User: The target is a PepSY domain-containing protein from Betaproteobacteria.

Target sequence: MKIATLLAITTLAASSFSMADNYYCATHPKSEWLAGSVAHTKIVAMGYKVKEFKESGNCYKIEGWNKEGQKVDVYFDPKTLDLVKSKLDD

Starting antibody Fv, numbered sequentially along each chain: VH: QVQLVQSGAEVKKPGSSVKVSCKASGGSFDYGFIHWVRQAPGQGLEWMGIIYPSSGTPYYNQRFKGRVTITADESTSTAYMELSSLRSEDTAVYYCARQGLGSILALAMDVWGQGTLVTVSS VL: DIVMTQTPLSLSVTPGQPASISCRSSQSLVLPDGTTLLHWYLQKPGQSPQLLIYEASNRFSGVPDRFSGSGSGTDFTLKISRVEAEDVGVYYCMQNLGNPPTFGQGTKLEIK

The predicted pose of the binder on its target:
């Protein structure tokens, strides 16, 4: 914690240890992020069915189903909505 | 035709909380977003936040962070907005508005509630 | 926040005459796919806002064709070709490209 000065240098930690997984996207100032309702709507228009939509690190993340009906976790750049990462959720 | 019906006007003391309801009749709540927008007397419109369909995930205007809570109950097709630590400058009409999830109109608020006047006075 | 600036803030029009309302955003409202996230609302006296124009130029269902929207990028215009008494109210532009969504200050239209 106070290690914030020191552990912030090496750890990725305090808030907390899954941070590397959550930082797939390019870093954008929050003022440049698309409004969440717009992002959500555009993602649905791409063919996803969305169960959950949230911020995850520097990405918009959905949990849902792709066009093929497979359950997926998908990470989108919050400014451009480029697909950055898609993981099958088994 | 979807309609949004809001709870009635309220008079509140500074420091208290208010919870406004927004009930969808005609039943398309499952596929729409509910926004909350307020309007102080004689002033313009101010966006407060949104709740997403099915997930129930809220998103807030940072100006209200910590004071506003938006929830929904899908079984009753009702959304709620609770504003805490009320001040006199929170006196306003509070609107709910639906953003549909249809392909063309999904990006605009197409149905509005009638508004709920909340008056904060000592 | 994206700032939305409307001009004029007040407008008095003789029935049957045209009216024009300008809205400027502090940054482009156009997404890479060409979608323009600018919308127009009318709030008639004593009523809730109602959608008039969505995505810059599309009339919402039931809106008379004397209303039209145009513009792109940062500069947008709402036009009423022939103002009628029922058009009285406050007109707001609104963007939902950025977070939070924001409204212009409003333009009050009155009949002269």
């Amino acid at each position: 914690m106070k290690i914030a000065t020191l552990l912030a240098i090496t750890t990725l930690a305090a808030s907390s240890f899954s941070m590397a997984d959550n930082y797939y996207c390019a870093t954008h100032p929050k003022s440049e992020w698309l409004a969440g309702s717009v992002a959500h709507t555009k993602i649905v228009a791409m063919g996803y069915k969305v169960k959950e939509f949230k911020e995850s690190g520097n990405c918009y993340k959905i949990e849902g189903w792709n066009k093929e009906g497979q359950k997926v976790d998908v990470y989108f750049d919050p400014k451009t909505l480029d697909l950055v990462k898609s993981k099958l959720d088994d | 035709q979807v309609q949004l019906v809001q709870s009635g006007a309220e008079v509140k003391k500074p420091g208290s909380s208010v919870k406004v309801s927004c009930k969808a009749s005609g039943g398309s709540f499952d596929y729409g977003f509910i926004h909350w927008v307020r309007q102080a007397p004689g002033q313009g419109l101010e966006w407060m936040g949104i709740i997403y369909p099915s997930s129930g995930t809220p998103y807030y205007n940072q100006r209200f962070k910590g004071r506003v809570t938006i929830t929904a109950d899908e079984s009753t097709s009702t959304a709620y907005m609770e504003l805490s630590s009320l001040r006199s400058e929170d006196t306003a009409v509070y609107y709910c508005a639906r953003q549909g999830l249809g392909s063309i109109l999904a990006l605009a608020m197409d149905v509005w509630g009638q508004g709920t006047l909340v008056t904060v006075s000592s | 926040d994206i700032v939305m600036t409307q001009t004029p803030l007040s407008l008095s029009v003789t029935p049957g005459q045209p009216a024009s309302i300008s809205c400027r955003s502090s940054q482009s409202l156009v997404l890479p796919d060409g979608t323009t996230l600018l919308h127009w609302y009318l709030q008639k006296p004593g009523q809730s806002p109602q959608l008039l124009i969505y995505e810059a130029s599309n009339r919402f269902s039931g809106v008379p064709d004397r209303f039209s929207g145009s513009g792109s990028g940062t500069d947008f215009t709402l036009k009423i070709s022939r103002v009628e008494a029922e058009d009285v109210g406050v007109y707001y532009c609104m963007q939902n490209l950025g977070n939070p969504p924001t409204f212009g200050q409003g333009t009050k239209l009155e009949i002269k």

Advisor: All structures and binding changes here are computed, not measured.

User: On the heavy chain, H:Ala106 grazes the target's Thr41. With histidine in its place, is binding tightened or loosened?

Advisor: Neither, by the prediction, so the starting design remains the incumbent. Histidine also only grazes Thr41, apparently gaining nothing from its size.

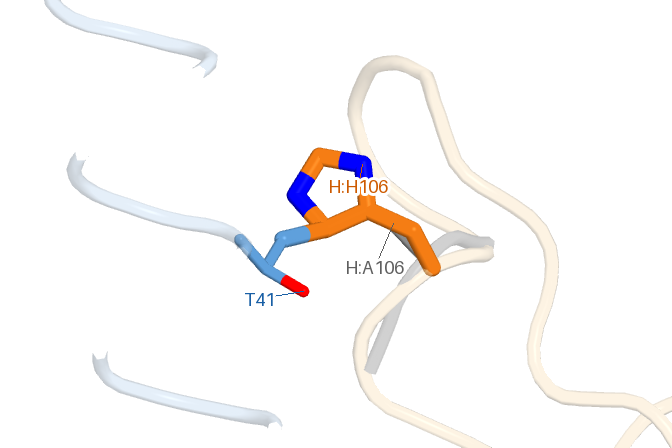
Histidine (orange) in place of H:Ala106 (gray), with target Thr41 (blue). Only one of the repeated predictions is pictured each time, with dashes for its possible hydrogen bonds; the text counts only contacts that most of the models share.

User: H:Thr57 brushes target Phe53. If methionine in its place were the only difference, would binding remain the same?

Advisor: Yes, predicted binding is about the same, and the incumbent stays. Methionine reaches target Lys54 as well as Phe53, but probably touches both too lightly to matter.

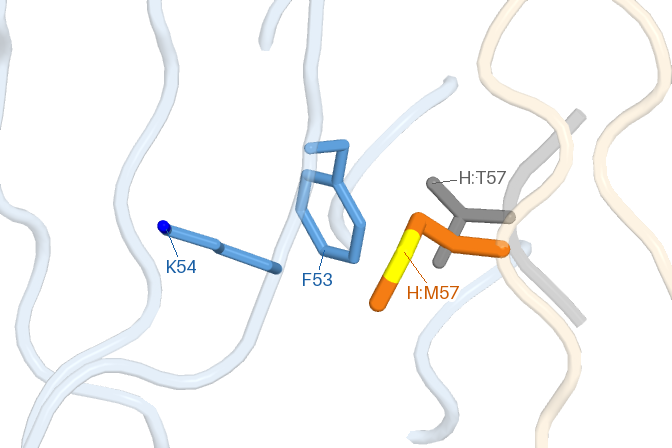
Methionine in place of H:Thr57, with target Phe53 and Lys54.

User: On the light chain, L:Asn96 skims target Ala35 and Val38. Would I regret ordering leucine in its place?

Advisor: Not really; expected binding hardly changes, so the incumbent stands. Leucine skims the same residues plus target Ser37, without settling against any.

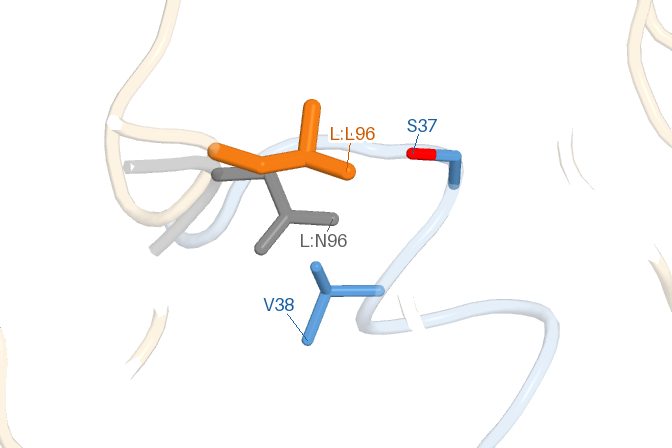
Leucine in place of L:Asn96, with target Ser37 and Val38.

User: L:Gly98 has faint contact with target Trp33 and Ala35. Is binding impaired by leucine in its place?

Advisor: Not at all; predicted binding is enhanced, and this variant becomes the incumbent. Leucine rests against target Glu32, probably covering surface that glycine, with no side chain, leaves open.

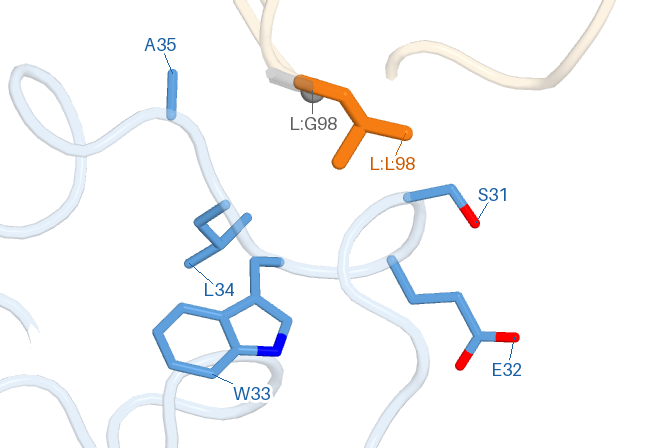
Leucine in place of L:Gly98, with target Ser31 through Ala35.

User: H:Phe33 lies against Ser37 and His40 on a target helix. With tyrosine in its place, would the antibody lose grip?

Advisor: No, its modelled grip tightens, and the substitution is carried forward. Tyrosine keeps both contacts and adds a hydrogen bond to His40, so its hydroxyl is the likely source of the gain. Elsewhere, H:Leu101 meets target Val44 and L:Pro32 meets target Thr80, while H:Leu107 leaves target Val38.

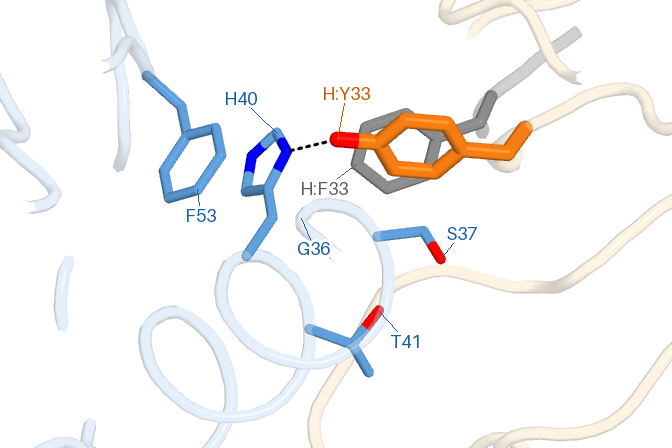
Tyrosine in place of H:Phe33, with target residues including Ser37 and His40.

User: H:Tyr33 now holds target Ser37 and His40, while H:Ser103 has no lasting contact. With aspartate in place of H:Tyr33 and arginine in place of H:Ser103, is binding tightened or loosened?

Advisor: Greatly loosened, in the prediction, so neither is kept. Aspartate still touches and hydrogen-bonds to His40 but gives up Ser37, and arginine finds no steady partner. H:Ile50 and H:Tyr52 gain contacts around Ser37, while the light chain loses contacts with target Leu34, Lys42 and Thr80. Losing the ring may be the cost, but the two substitutions can't be separated.

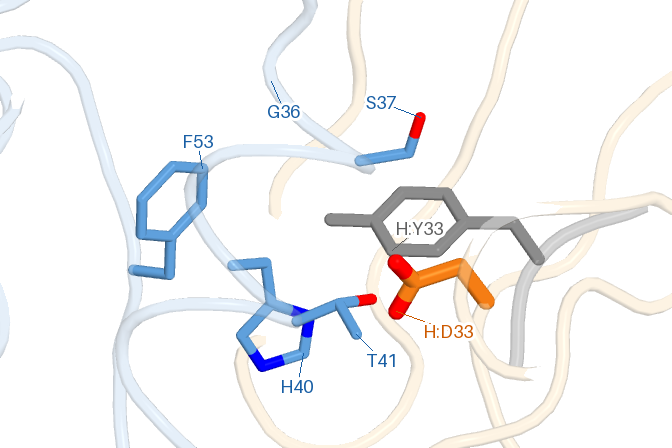
Aspartate in place of H:Tyr33, with target residues including Ser37 and His40.

User: In the incumbent, neither H:Thr57 nor H:Ile104 steadily touches the target. With only lysine in place of H:Thr57 and glycine in place of H:Ile104, would binding remain the same?

Advisor: No, it is predicted to increase, and both join the incumbent. Neither new residue makes steady contact, so the contacts don't explain the gain, and neither can be credited alone.

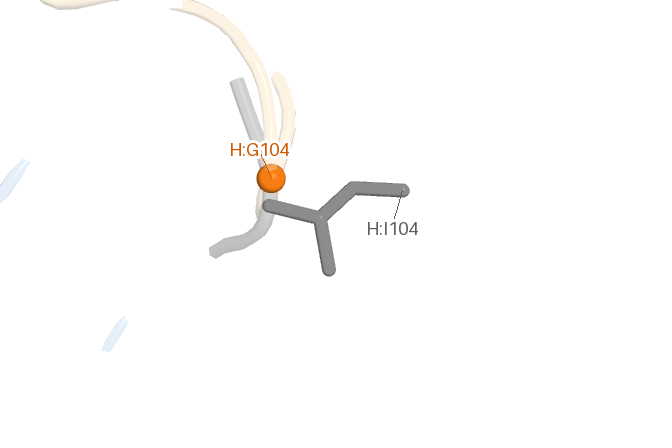
Glycine in place of H:Ile104, with no target residue near enough to draw.

User: H:Tyr52 rests on target His40, and L:Leu31 on target Leu34. Would I regret ordering glutamine in place of H:Tyr52 together with tryptophan in place of L:Leu31?

Advisor: Probably; computed binding gets much worse, and the incumbent stays. Glutamine only brushes target His40 and Phe53. Tryptophan spreads over target Leu34, Lys42, Lys79, Thr80 and Leu81, while L:Thr35 loses its packing against Lys42. Either the missing tyrosine ring or the added bulk could be responsible.

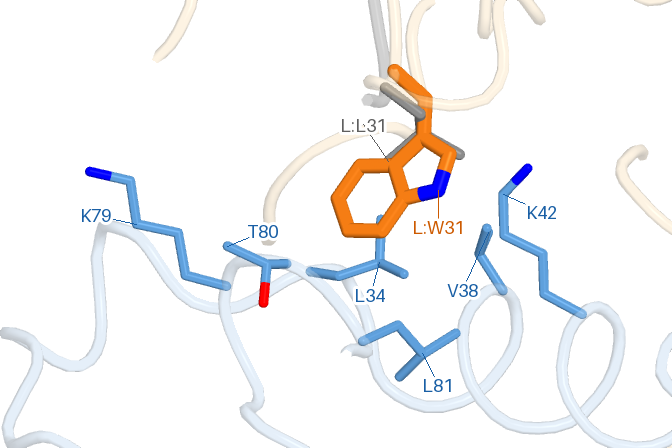
Tryptophan in place of L:Leu31, with target residues including Leu34, Lys42 and Thr80.

User: H:Leu107 sits against target Thr41. Is binding impaired by tryptophan in its place?

Advisor: Yes, severely, according to the prediction, so leucine stays. Tryptophan covers target Thr41, Lys42 and Ala45, H:Gln99 gains a hydrogen bond to the backbone of target Ser37, and L:Asn96 meets target Val38. However, L:Thr35 no longer nestles against Lys42, suggesting that the large ring disturbs the fit there.

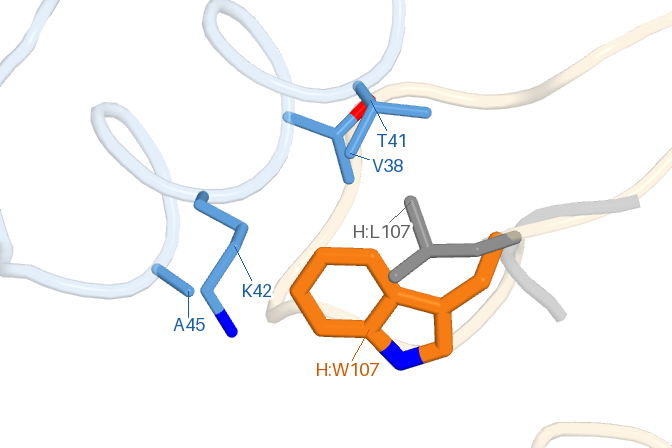
Tryptophan in place of H:Leu107, with target Val38, Thr41, Lys42 and Ala45.

User: H:Tyr33 touches target Ser37 and hydrogen-bonds to His40, while L:Pro32 just reaches target Thr80. With phenylalanine in place of H:Tyr33 and leucine in place of L:Pro32, would the antibody lose grip?

Advisor: Yes, its modelled grip loosens sharply, and both are dropped. Phenylalanine keeps the packing but lacks the hydrogen bond, and leucine makes no steady contact. H:Tyr52 gains target Phe53, while H:Leu101 loses target Thr41. The missing hydroxyl is a plausible cause, though this pair doesn't isolate it.

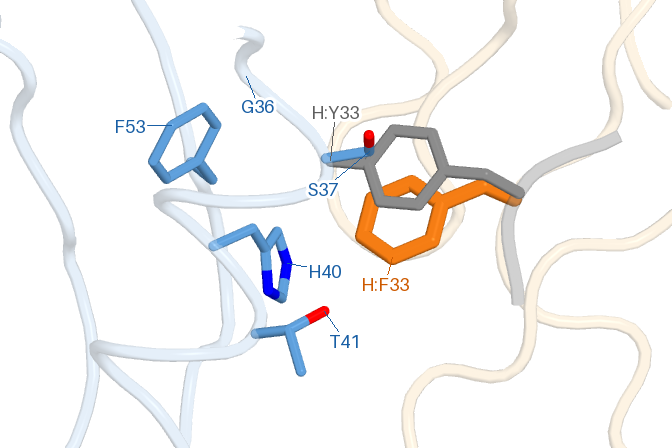
Phenylalanine in place of H:Tyr33, with target residues including Ser37, His40 and Thr41.

User: L:Thr35 lies against target Lys42 and hydrogen-bonds to it. With tyrosine in place of L:Thr35, is binding tightened or loosened?

Advisor: Much loosened, by the look of the prediction, so threonine stays. Tyrosine loses the bond and scarcely meets Lys42. Its hydroxyl probably sits too far from the backbone to stand in for threonine's.

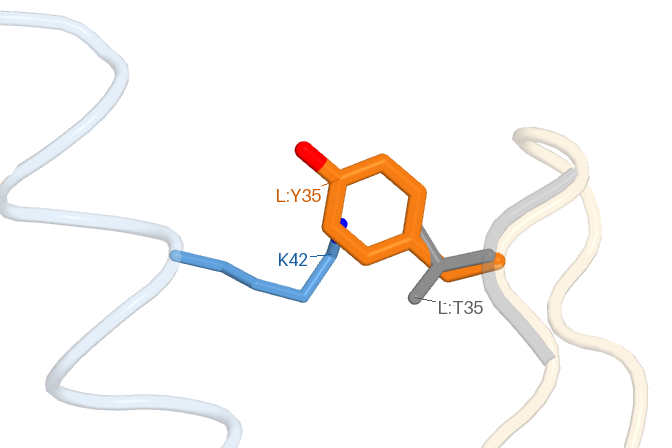
Tyrosine in place of L:Thr35, with target Lys42.

User: H:Tyr33 engages target Ser37 and His40, and H:Leu101 leans on target His40 and Thr41. If proline in place of H:Tyr33 and isoleucine in place of H:Leu101 were the only differences, would binding remain the same?

Advisor: No, expected binding falls steeply, and the incumbent stands. The variant can't be placed reliably on the target, so its contacts are unknown. Proline lacks the aromatic ring and hydroxyl and constrains the backbone, but isoleucine may contribute too.

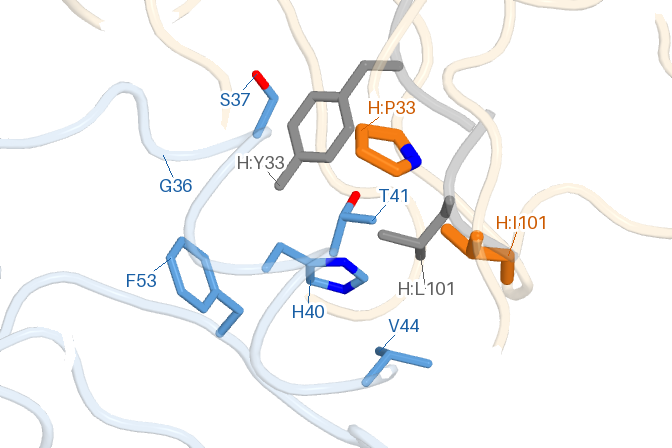
Proline in place of H:Tyr33 and isoleucine in place of H:Leu101, with target residues including Ser37, His40 and Thr41.

User: In the incumbent, L:Leu98 lightly skirts target Ser31 through Ala35. Is binding impaired by phenylalanine in its place?

Advisor: Yes, predicted binding is badly impaired, so leucine remains. Phenylalanine presses against target Glu32 and Trp33, which doesn't explain the loss. A rigid ring may suit this spot less well than a smaller aliphatic side chain.

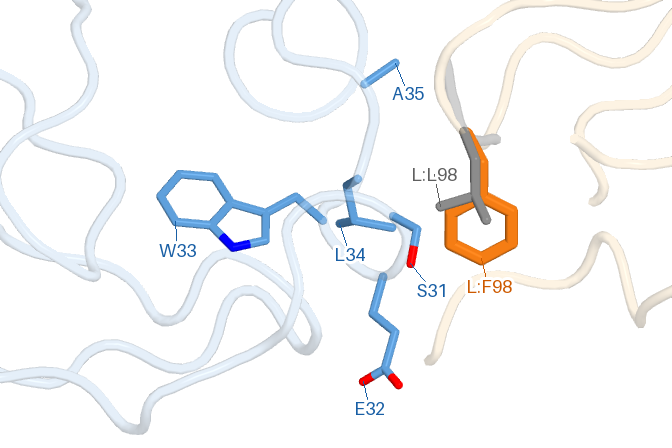
Phenylalanine in place of L:Leu98, with target Ser31 through Ala35.

User: Would a variant with serine in place of H:Tyr33, the partner of target Ser37 and His40, lose grip?

Advisor: Yes, its computed grip is far looser, and tyrosine stays. No trustworthy bound arrangement emerges. Serine has a hydroxyl, but is presumably too short to position it as tyrosine does or to replace the ring's packing.

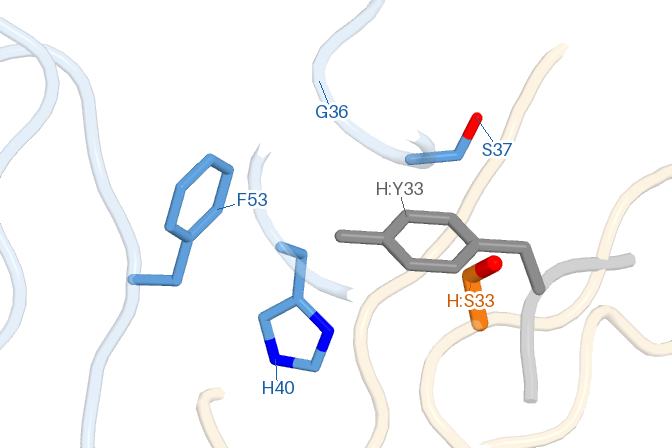
Serine in place of H:Tyr33, with target Gly36, Ser37, His40 and Phe53.

User: L:Leu97 rests on target Leu34 and shares a backbone-to-backbone hydrogen bond with target Ala35. Would I regret ordering tryptophan in its place?

Advisor: Probably; predicted binding is far worse, so it isn't kept. Both contacts survive and L:Asn96 gains target Val38, but L:Thr35 loses its packing against target Lys42. The extra bulk may shift how the light chain sits.

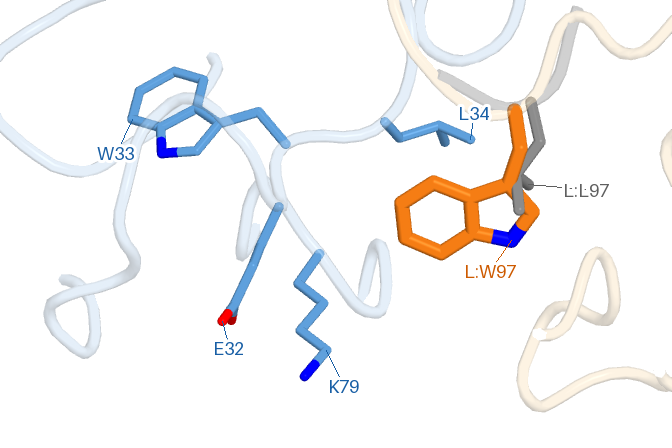
Tryptophan in place of L:Leu97, with target Glu32, Trp33, Leu34 and Lys79.

User: H:Tyr33 lies on target Ser37 and His40, hydrogen-bonding to the latter. With phenylalanine in its place and nothing else changed, is binding tightened or loosened?

Advisor: Markedly loosened, as modelled, so the incumbent holds. The ring still meets both residues, but the hydrogen bond is gone, and H:Tyr52 moves from His40 to target Gly36 and Phe53. This substitution isolates the hydroxyl, supporting the inference that its bond to His40 matters.

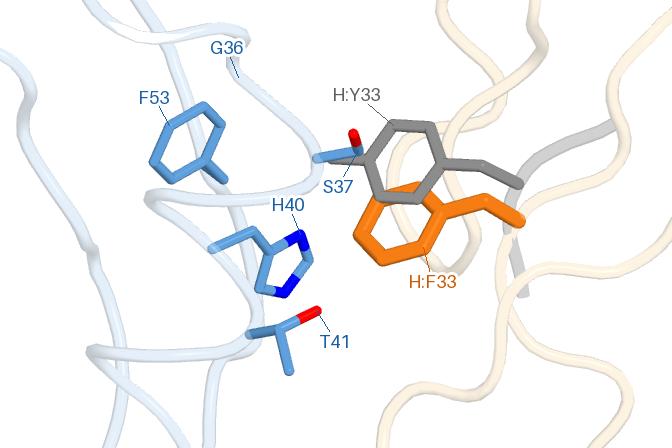
Phenylalanine in place of H:Tyr33, with target residues including Gly36, His40 and Phe53.

User: H:Tyr52 sits against target His40. If lysine in its place were the only difference, would binding remain the same?

Advisor: No, it is predicted to decrease greatly, and tyrosine stays. Lysine still meets His40, and H:Leu107 gains packing against target Lys42 as L:Thr35 loses it. A flexible, charged chain is probably a poorer partner for histidine than a flat ring.

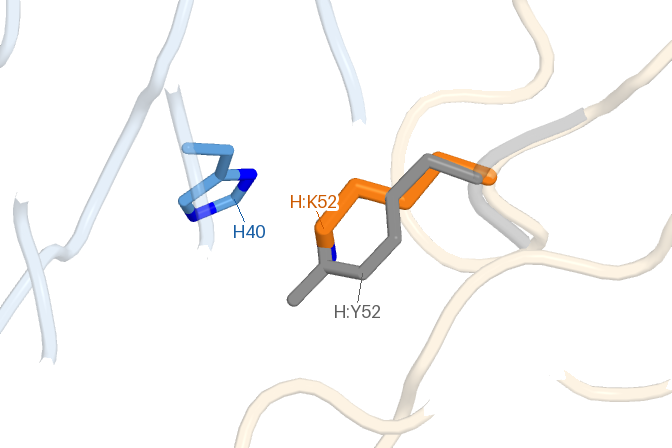
Lysine in place of H:Tyr52, with target His40.

User: Which design is best overall, and what does this target want from a binder?

Advisor: The incumbent, with a confidently modelled interface and far better predicted binding than the start. It carries leucine in place of L:Gly98, tyrosine in place of H:Phe33, lysine in place of H:Thr57 and glycine in place of H:Ile104.

Final sequence: VH: QVQLVQSGAEVKKPGSSVKVSCKASGGSFDYGYIHWVRQAPGQGLEWMGIIYPSSGKPYYNQRFKGRVTITADESTSTAYMELSSLRSEDTAVYYCARQGLGSGLALAMDVWGQGTLVTVSS VL: DIVMTQTPLSLSVTPGQPASISCRSSQSLVLPDGTTLLHWYLQKPGQSPQLLIYEASNRFSGVPDRFSGSGSGTDFTLKISRVEAEDVGVYYCMQNLLNPPTFGQGTKLEIK

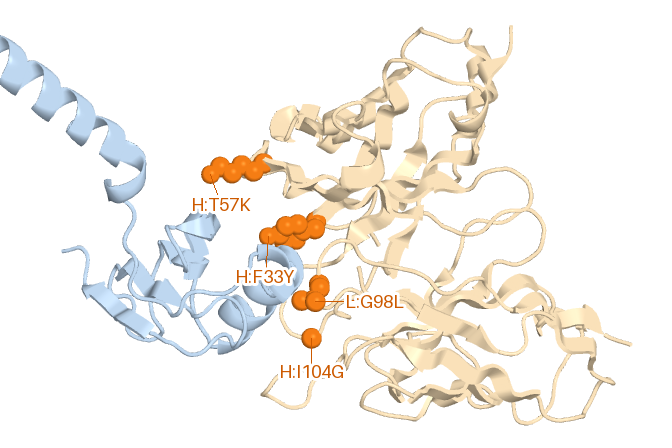
The whole final complex, with the target pale blue, the binder pale orange and side chains that differ from the start as orange spheres.

The predictions favor a close fit along the target helix from Ser37 to Lys42. Target His40 prefers tyrosines: H:Tyr33 for both ring and hydroxyl, and H:Tyr52 apparently for its ring. Target Lys42 suits the short, polar H-bonding side chain of L:Thr35, alongside a salt bridge from L:Asp33. H:Gln99 hydrogen-bonds to target Ser37, L:Leu37 covers target Val38, and H:Leu101 and H:Leu107 cover target Thr41. On the preceding target loop, L:Leu31 and L:Leu97 meet Leu34, while L:Asn99 and the backbone of L:Leu97 hold Ala35. The roles of L:Asp33, L:Leu37, L:Asn99 and H:Gln99 rest on modelled contacts alone.

The predictions also favor L:Leu98 over glycine or phenylalanine, and H:Lys57 with H:Gly104 as a pair. They argue against replacing H:Tyr33 or H:Tyr52, and against large aromatics in place of L:Thr35, L:Leu97, L:Leu98 or H:Leu107, even where these touch more of the target.